The target is an HK97 gp10 family phage protein from Paenibacillus. Its binding site combines an exposed β-strand edge with a broad, partly nonpolar surface formed by several helices.

Target sequence: MGSNVKQLIKYRQKLVALQRQAPKVTQKLLIEEGEHAARQAKVIASSGNPDAVDTGRYRDHFHTGNRTRAHANNNEHDGSKPTTSGTTHHIDVYNNVPYARVIEYGRRTKSGSFVKGRYILRHAMKQAEASRQSRLQRKFSSRLKQYLERG

Starting minibinder, 64 residues: MKIQLDPKGEYLRITIDDKELPDEFVEKMMKKFEKRLNKYFEENGDVELSDEELDALFFADDDE

Here is the predicted structure of the unmutated complex.
């Protein structure tokens, strides 16, 4: 009767002790999620017409990190680290070529023609959202197991 | 976890709070663990499991 209840209580107490590692796990998962979204953006950029978009240069300049810090640092990317404010963390996925905004939303050319936007970050966002829950659950479980095996 | 597109189209921002993943995922994992433990006792009787056996049930792959 009480065997499974006792074991659930014991295991839950063990997990409370492990939750103190949550900020480290959360930050690592955030980095990996940013890298996943960046890879999706690269794939989407590679699927377009090269003449309409400089896909070689643009594709190769997707980064993770802090877009504001990279901009303040002469548009050099900042090494793919999350930004923390209190208990909240974020990571940006961005492209640091000067024309990235134009590729995303399009432009009217000097001759009056219109170049349609590619919406690469928007598509990458939607693809990342579609599979995020299961991807994060698996990675969270794996990293929690690693912490548990150390204790 | 929240994913936002910058209105100017310059970046995606992925944001998370320390509590969101551990609280949500630990609760979900505990529910699955309870189901597995109850099934184990239905099949094997009321036995005391080792920590290693409990870990195996807790981290079991649910893709079957």
């Amino acid at each position: 009767m009480g065997s499974n209840v006792k074991q659930l209580i014991k295991y839950r107490q063990k997990l409370v002790a492990l939750q103190r590692q949550a900020p480290k796990v959360t930050q690592k998962l955030l980095i990996e999620e940013g890298e996943h979204a960046a890879r999706q953006a690269k794939v989407i950029a590679s699927s377009g017409n090269p003449d309409a978009v400089d896909t070689g240069r643009y594709r190769d300049h997707f980064h993770t990190g802090n877009r504001t810090r990279a901009h303040a640092n002469n548009n050099e990317h900042d090494g793919s680290k999350p930004t923390t404010s209190g208990t909240t963390h974020h990571i940006d996925v961005y492209n640091n070529v000067p024309y990235a905004r134009v590729i995303e939303y399009g432009r009217r050319t000097k001759s009056g023609s219109f170049v349609k936007g590619r919406y690469i970050l928007r598509h990458a966002m939607k693809q990342a959202e579609a599979s995020r829950q299961s991807r994060l659950q698996r990675k969270f479980s794996s990293r929690l197991k690693q912490y548990l095996e150390r204790g | 976890m929240k994913i936002q597109l910058d209105p100017k189209g310059e970046y995606l921002r992925i944001t998370i709070d320390d509590k969101e993943l551990p609280d949500e995922f630990v609760e979900k994992m505990m529910k699955k663990f309870e189901k597995r433990l109850n099934k184990y006792f239905e099949e094997n009787g009321d036995v005391e499991l080792s920590d290693e056996e409990l870990d195996a049930l807790f981290f079991a792959d649910d893709d079957e």

The binder's second strand pairs with target His89, Ile91 and Val93, while its two helices cover target residues including Leu8, Tyr11, Leu15, Phe140 and Leu144. All structures and binding effects described here are computed, not measured.

## Round 1

With Asp6Tyr, Pro7Val and Tyr11Trp in the binder, computed binding goes down sharply. Originally, binder Pro7 makes a backbone hydrogen bond to target Tyr105, which Asp6 grazes, and binder Tyr11 rests on target Arg67, Asp92 and Tyr94. The variant cannot be placed reliably, so contacts do not explain the loss.

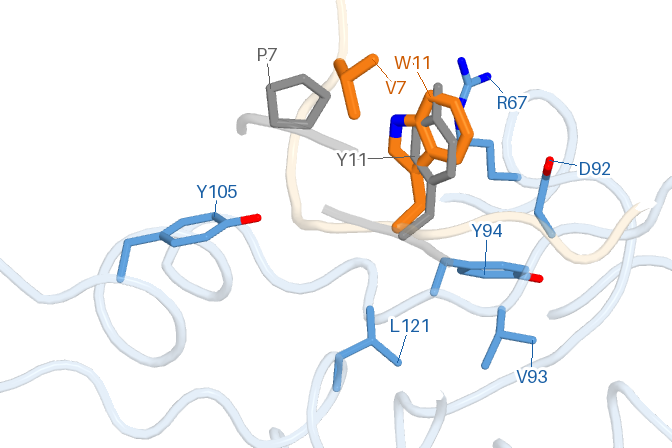
Tyr11Trp and Pro7Val, with old side chains gray and new ones orange, near target Arg67, Tyr94 and Tyr105 in blue. Each close-up shows one of several predicted models, with close polar atoms joined by dashes; the description keeps to bonds found in a majority of the models.

## Round 2

Ile3Asn, Arg13Asp, Asp18Ser and Glu24Thr together score far below the start, and no dependable pose emerges. Binder Ile3 originally covers target Met125, and Arg13 forms a salt bridge with target Asp92. Replacing that attraction with two negative charges plausibly contributes.

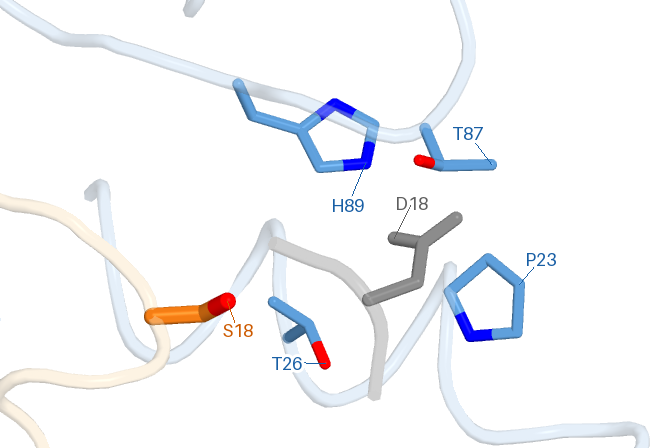
Asp18Ser, overlaid on the earlier pose, with target Pro23, Thr26, Thr87 and His89.

## Round 3

The combination of Glu10Met, Tyr11Arg, Leu12Tyr and Asp17Val is expected to hurt. Binder Met10 loses the salt bridge to target Arg67, although Arg11 gains one to target Asp92. Binder Tyr12 shifts its packing from target Val93 to Arg122, and Val17 gives up hydrogen bonds to target Thr87 and Thr88. No single change can be blamed.

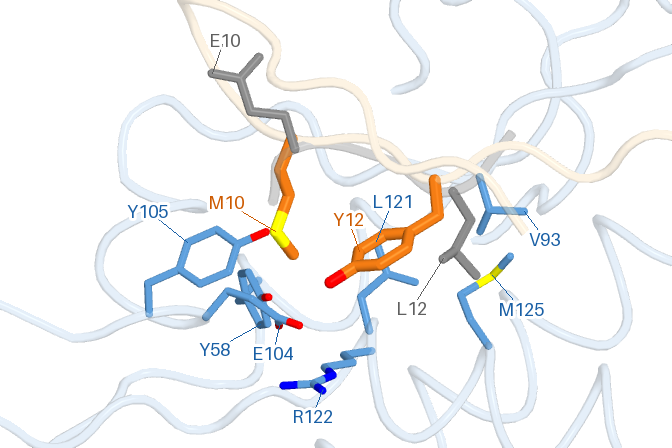
Leu12Tyr and Glu10Met beside target Val93, Glu104, Leu121, Arg122 and Met125.

## Round 4

Glu10Thr, Asp18Pro, Leu54Phe and Phe58Ile send computed binding down. Proline has no backbone NH, and binder position 18 loses its hydrogen bonds to target Thr87 and His89. Binder Ile58 only brushes the surface, whereas Phe58 lies against target Tyr11, Leu15 and Leu144. Either loss could matter.

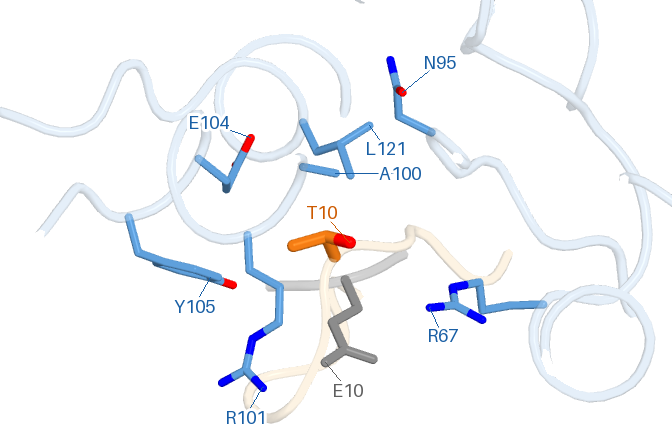
Glu10Thr near target Arg67, Arg101 and Tyr105.

## Round 5

A variant carrying Asp17Phe, Leu21Lys, Glu48Asp and Phe59Ile scores below the start. Binder position 17 loses its hydrogen bonds, and Ile59 keeps target Lys145 but not Leu144 or Leu148. Binder Leu21 touches target Leu29, while lysine finds no stable partner, perhaps because its charge suits this nonpolar patch poorly.

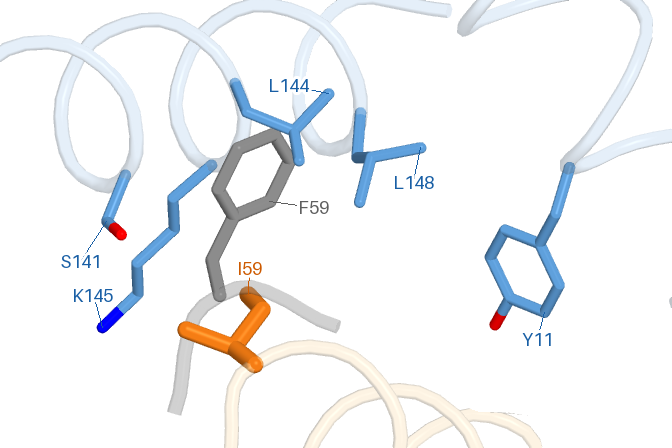
Phe59Ile with target Leu144, Lys145 and Leu148.

## Round 6

Lys8Tyr, Glu10Leu and Glu48Met leave computed binding essentially unchanged, and are not kept. Binder positions 8 and 48 remain peripheral. Binder Leu10 replaces the salt bridge to target Arg67 with packing against Arg67 and Arg101, suggesting that the bridge is dispensable.

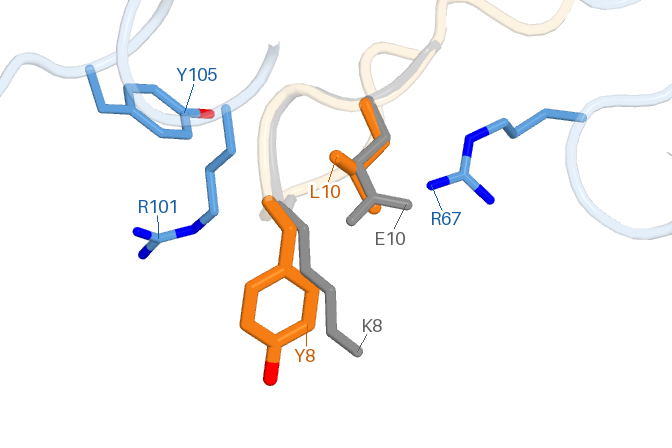
Glu10Leu and Lys8Tyr near target Arg67, Arg101 and Tyr105.

## Round 7

Computed binding goes down with Glu10Gly, Tyr11Phe, Leu12Asn and Asp17Asn. Binder Phe11 preserves the tyrosine's contacts, but Gly10 has little to offer the surface. Binder Asn12 keeps its backbone bond to target Val93 yet loses packing against Val93 and Leu121, a nonpolar pair that probably prefers a bulkier, less polar neighbour.

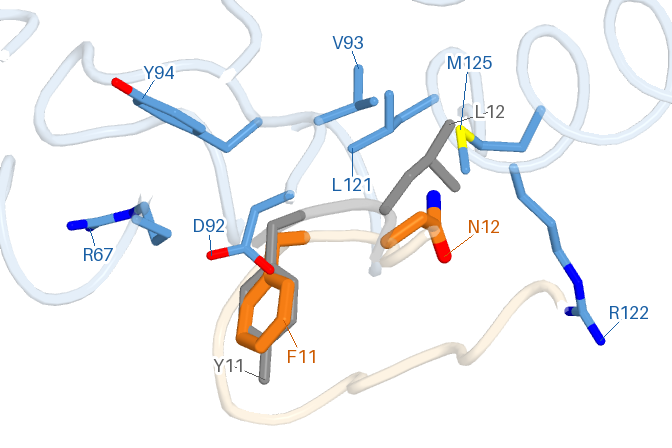
Leu12Asn and Tyr11Phe with target Asp92, Val93, Tyr94, Leu121 and Met125.

## Round 8

Ile14Arg, Asn38Thr, Leu54Tyr and Asp55Met are expected to hurt greatly, and the complex cannot be modelled with confidence. Binder Ile14 ordinarily sits against target Leu30, Glu33 and Ile91, where a long, charged arginine may not fit. Replacing binder Asp55 also removes the charge that pairs with target Lys14.

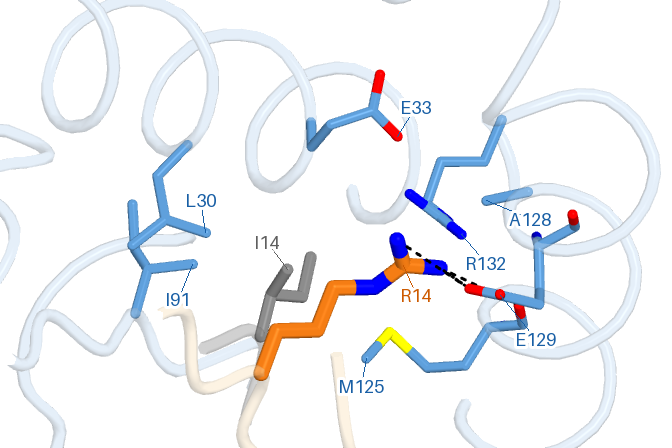
Ile14Arg among target Leu30, Glu33, Ile91 and Met125.

## Round 9

With Pro22Met, Phe25Met and Phe41Tyr, computed binding goes up, making this the best design so far. In the binder's first helix, Met22 retains target Ala22 and Phe140, while Met25 retains target Leu136, Gln137 and Phe140 but leaves Gln133. Binder Tyr41 adds hydrogen bonds to target Gln7 and the Ser3 backbone. Flexible packing around Phe140 or the new bonds could account for the gain, and all three changes carry forward.

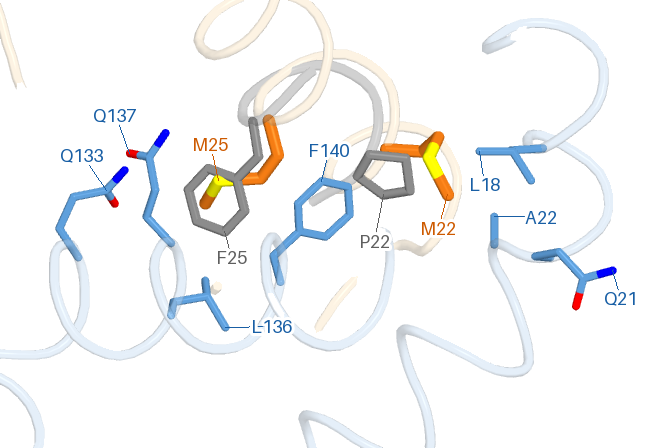
Phe25Met and Pro22Met with target Ala22, Leu136, Gln137 and Phe140.

## Round 10

Tyr11His, Met22Ser and Met25Phe score below the round 9 design. Binder His11 keeps the same packing partners, but Ser22 loses target Ala22 and Phe140, and Phe25 misses target Leu136. Serine is probably too small and polar to span the two target helices.

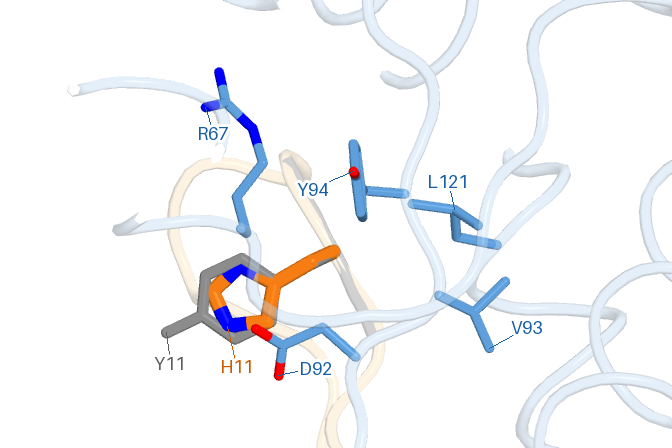
Tyr11His against target Arg67, Asp92 and Tyr94.

## Round 11

After Met25Ile, Tyr41Arg and Phe59Thr, computed binding is about level, so the round 9 design stays. Binder Ile25 still covers target Gln137 and Phe140, Arg41 hydrogen-bonds to target Asn4 instead of Ser3 and Gln7, and Thr59 retains only target Lys145. These positions appear tolerant, although opposing effects could cancel.

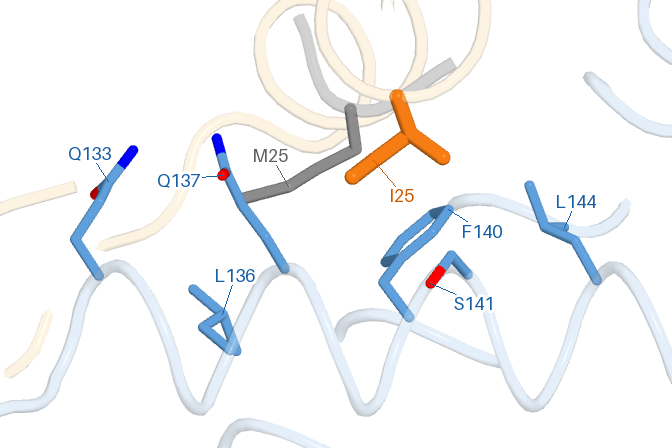
Met25Ile beside target Gln137, Phe140 and Ser141.

## Round 12

Tyr11Arg, Leu12Tyr, Asp18Glu and Val26Ser are expected to help, and all join the best design so far. Binder Arg11 adds a salt bridge to target Asp92 and a hydrogen bond to the Arg67 backbone. Binder Tyr12 keeps target Leu121 and Met125 while exchanging Ala124 for Arg122. Binder Glu18 preserves the bonds to target Thr87 and His89, and position 26 moves from target Phe140 to Leu15.

The first two changes also appear in the unfavorable round 3, so the accompanying residues evidently matter.

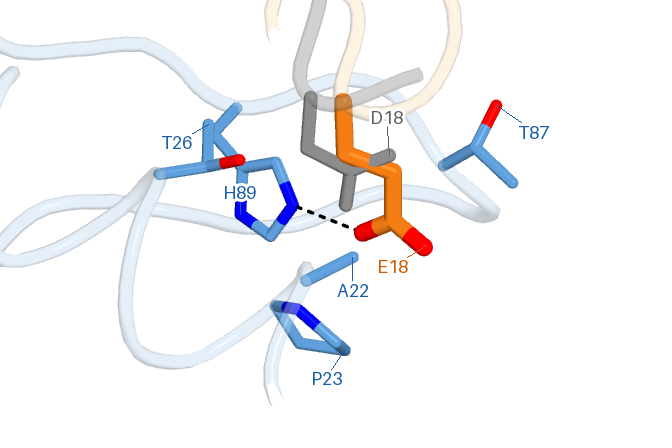
Asp18Glu with target Ala22, Pro23, Thr26, Thr87 and His89.

## Round 13

Tyr12Phe, Ile14Trp, Glu24Trp and Ser26Val score far below the round 12 design. Binder positions 12 and 26 keep their contacts, and Trp24 gains packing against target Gln133 and Leu136. Binder Trp14 holds its backbone bond, but its side chain leaves target Ile91 and Met125 for Arg132 and Leu136. As in round 8, position 14 may lack room for a large residue.

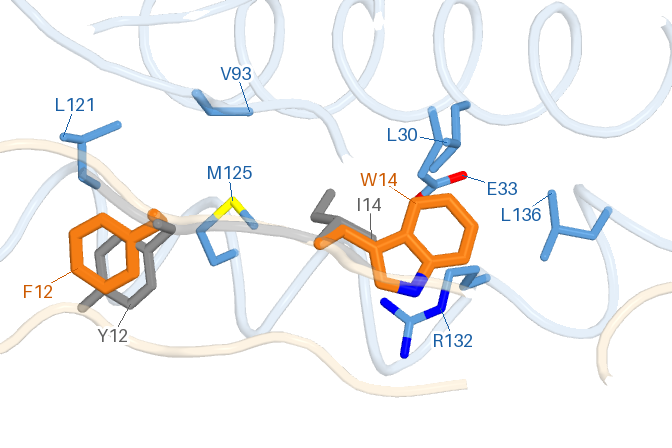
Ile14Trp and Tyr12Phe near target Leu30, Glu33, Leu121, Met125 and Arg132.

## Round 14

Computed binding goes down under Tyr12Glu, Glu18Ser and Leu21Asn. Binder Glu12 forms a salt bridge with target Arg122 but also approaches target Glu104, which may repel it. Binder Ser18 maintains hydrogen bonds to target Thr87 and His89, whereas Asn21 abandons the leucine's packing against target Thr26 and Leu29, another possible cost.

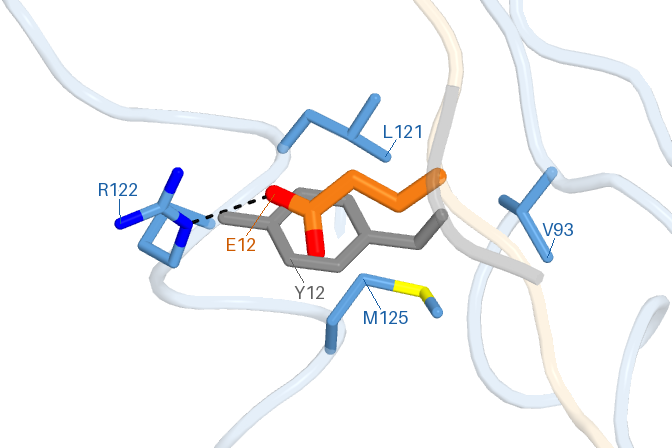
Tyr12Glu with target Val93, Leu121, Arg122 and Met125.

## Round 15

Leu5Gly, Glu10Lys and Phe58Leu are expected to hurt. Binder Leu5 has little contact to lose, but Lys10 forfeits the glutamate's salt bridge, now made with target Arg101. Binder Leu58 reaches target Tyr11 but no longer Leu15 or Leu144, suggesting, with round 4, that the ring fills this space better.

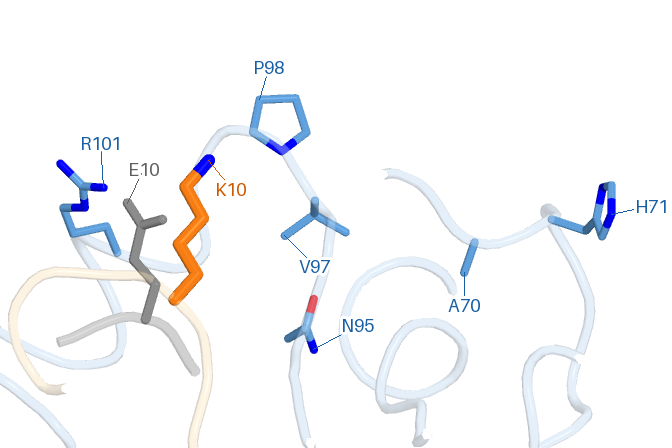
Glu10Lys near target Asn95, Val97 and Arg101.

## Round 16

Met22Leu, Met25Pro, Asp46Ile and Phe59Trp drive computed binding far down. Binder Leu22 covers less of the target, Ile46 is peripheral, and Trp59 trades target Leu144 for Leu148. Binder Pro25 loses target Leu136, Gln137 and Phe140 and may also distort its own helix, making it a likely contributor.

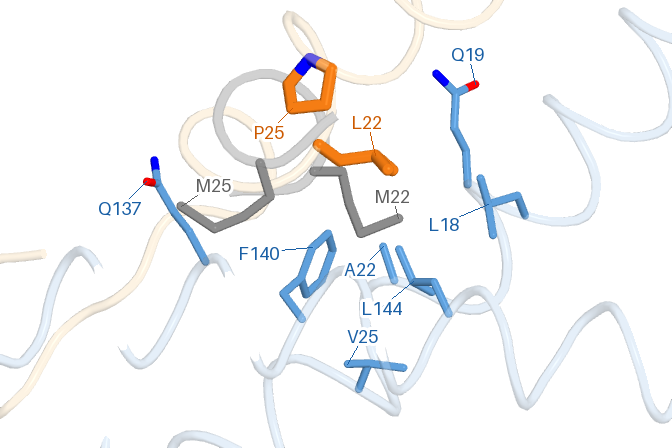
Met22Leu and Met25Pro with target Ala22, Leu136, Gln137 and Phe140.

## The final design

The round 12 design is the best overall, with predicted binding far above the start and a confidently modelled interface. It carries Tyr11Arg, Leu12Tyr, Asp18Glu, Pro22Met, Phe25Met, Val26Ser and Phe41Tyr.

Final sequence: MKIQLDPKGERYRITIDEKELMDEMSEKMMKKFEKRLNKYYEENGDVELSDEELDALFFADDDE

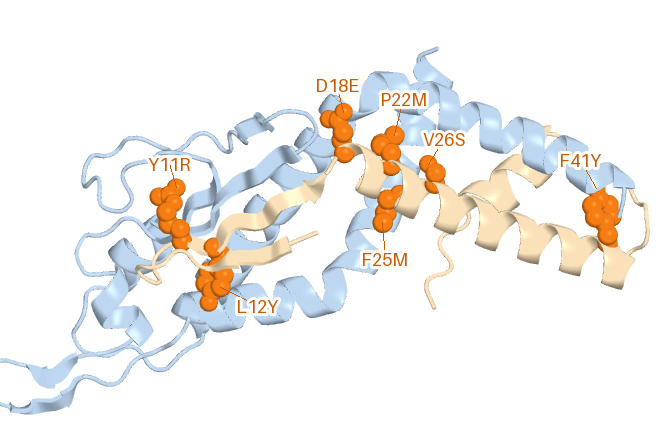
The final complex, with the target pale blue, the binder pale orange and side chains that differ from the start as orange spheres.

## What the target wants

Because changes come in groups, preferences at single positions are inferences. The predictions favor a binder whose backbone at positions 12, 14, 16 and 18 pairs with target Val93, Ile91, His89 and Thr87. Along it, they favor isoleucines at 14 and 16 against target Leu30, tyrosine or leucine at 12 over target Leu121 and Met125, arginines at 11 and 13 beside target Asp92, and an acidic residue at 18 near target His89.

On the binder's helices, they favor sizeable nonpolar side chains, such as Met22 and Met25 around target Phe140, and Phe58 between target Tyr11, Leu15 and Leu144. Binder positions 8, 41, 48 and 59 appear more forgiving.

The predictions argue against bulky residues at binder position 14, negative charge at 12 or 13, polar replacements at 21 or 22, smaller side chains at 58, and proline at 18 or 25.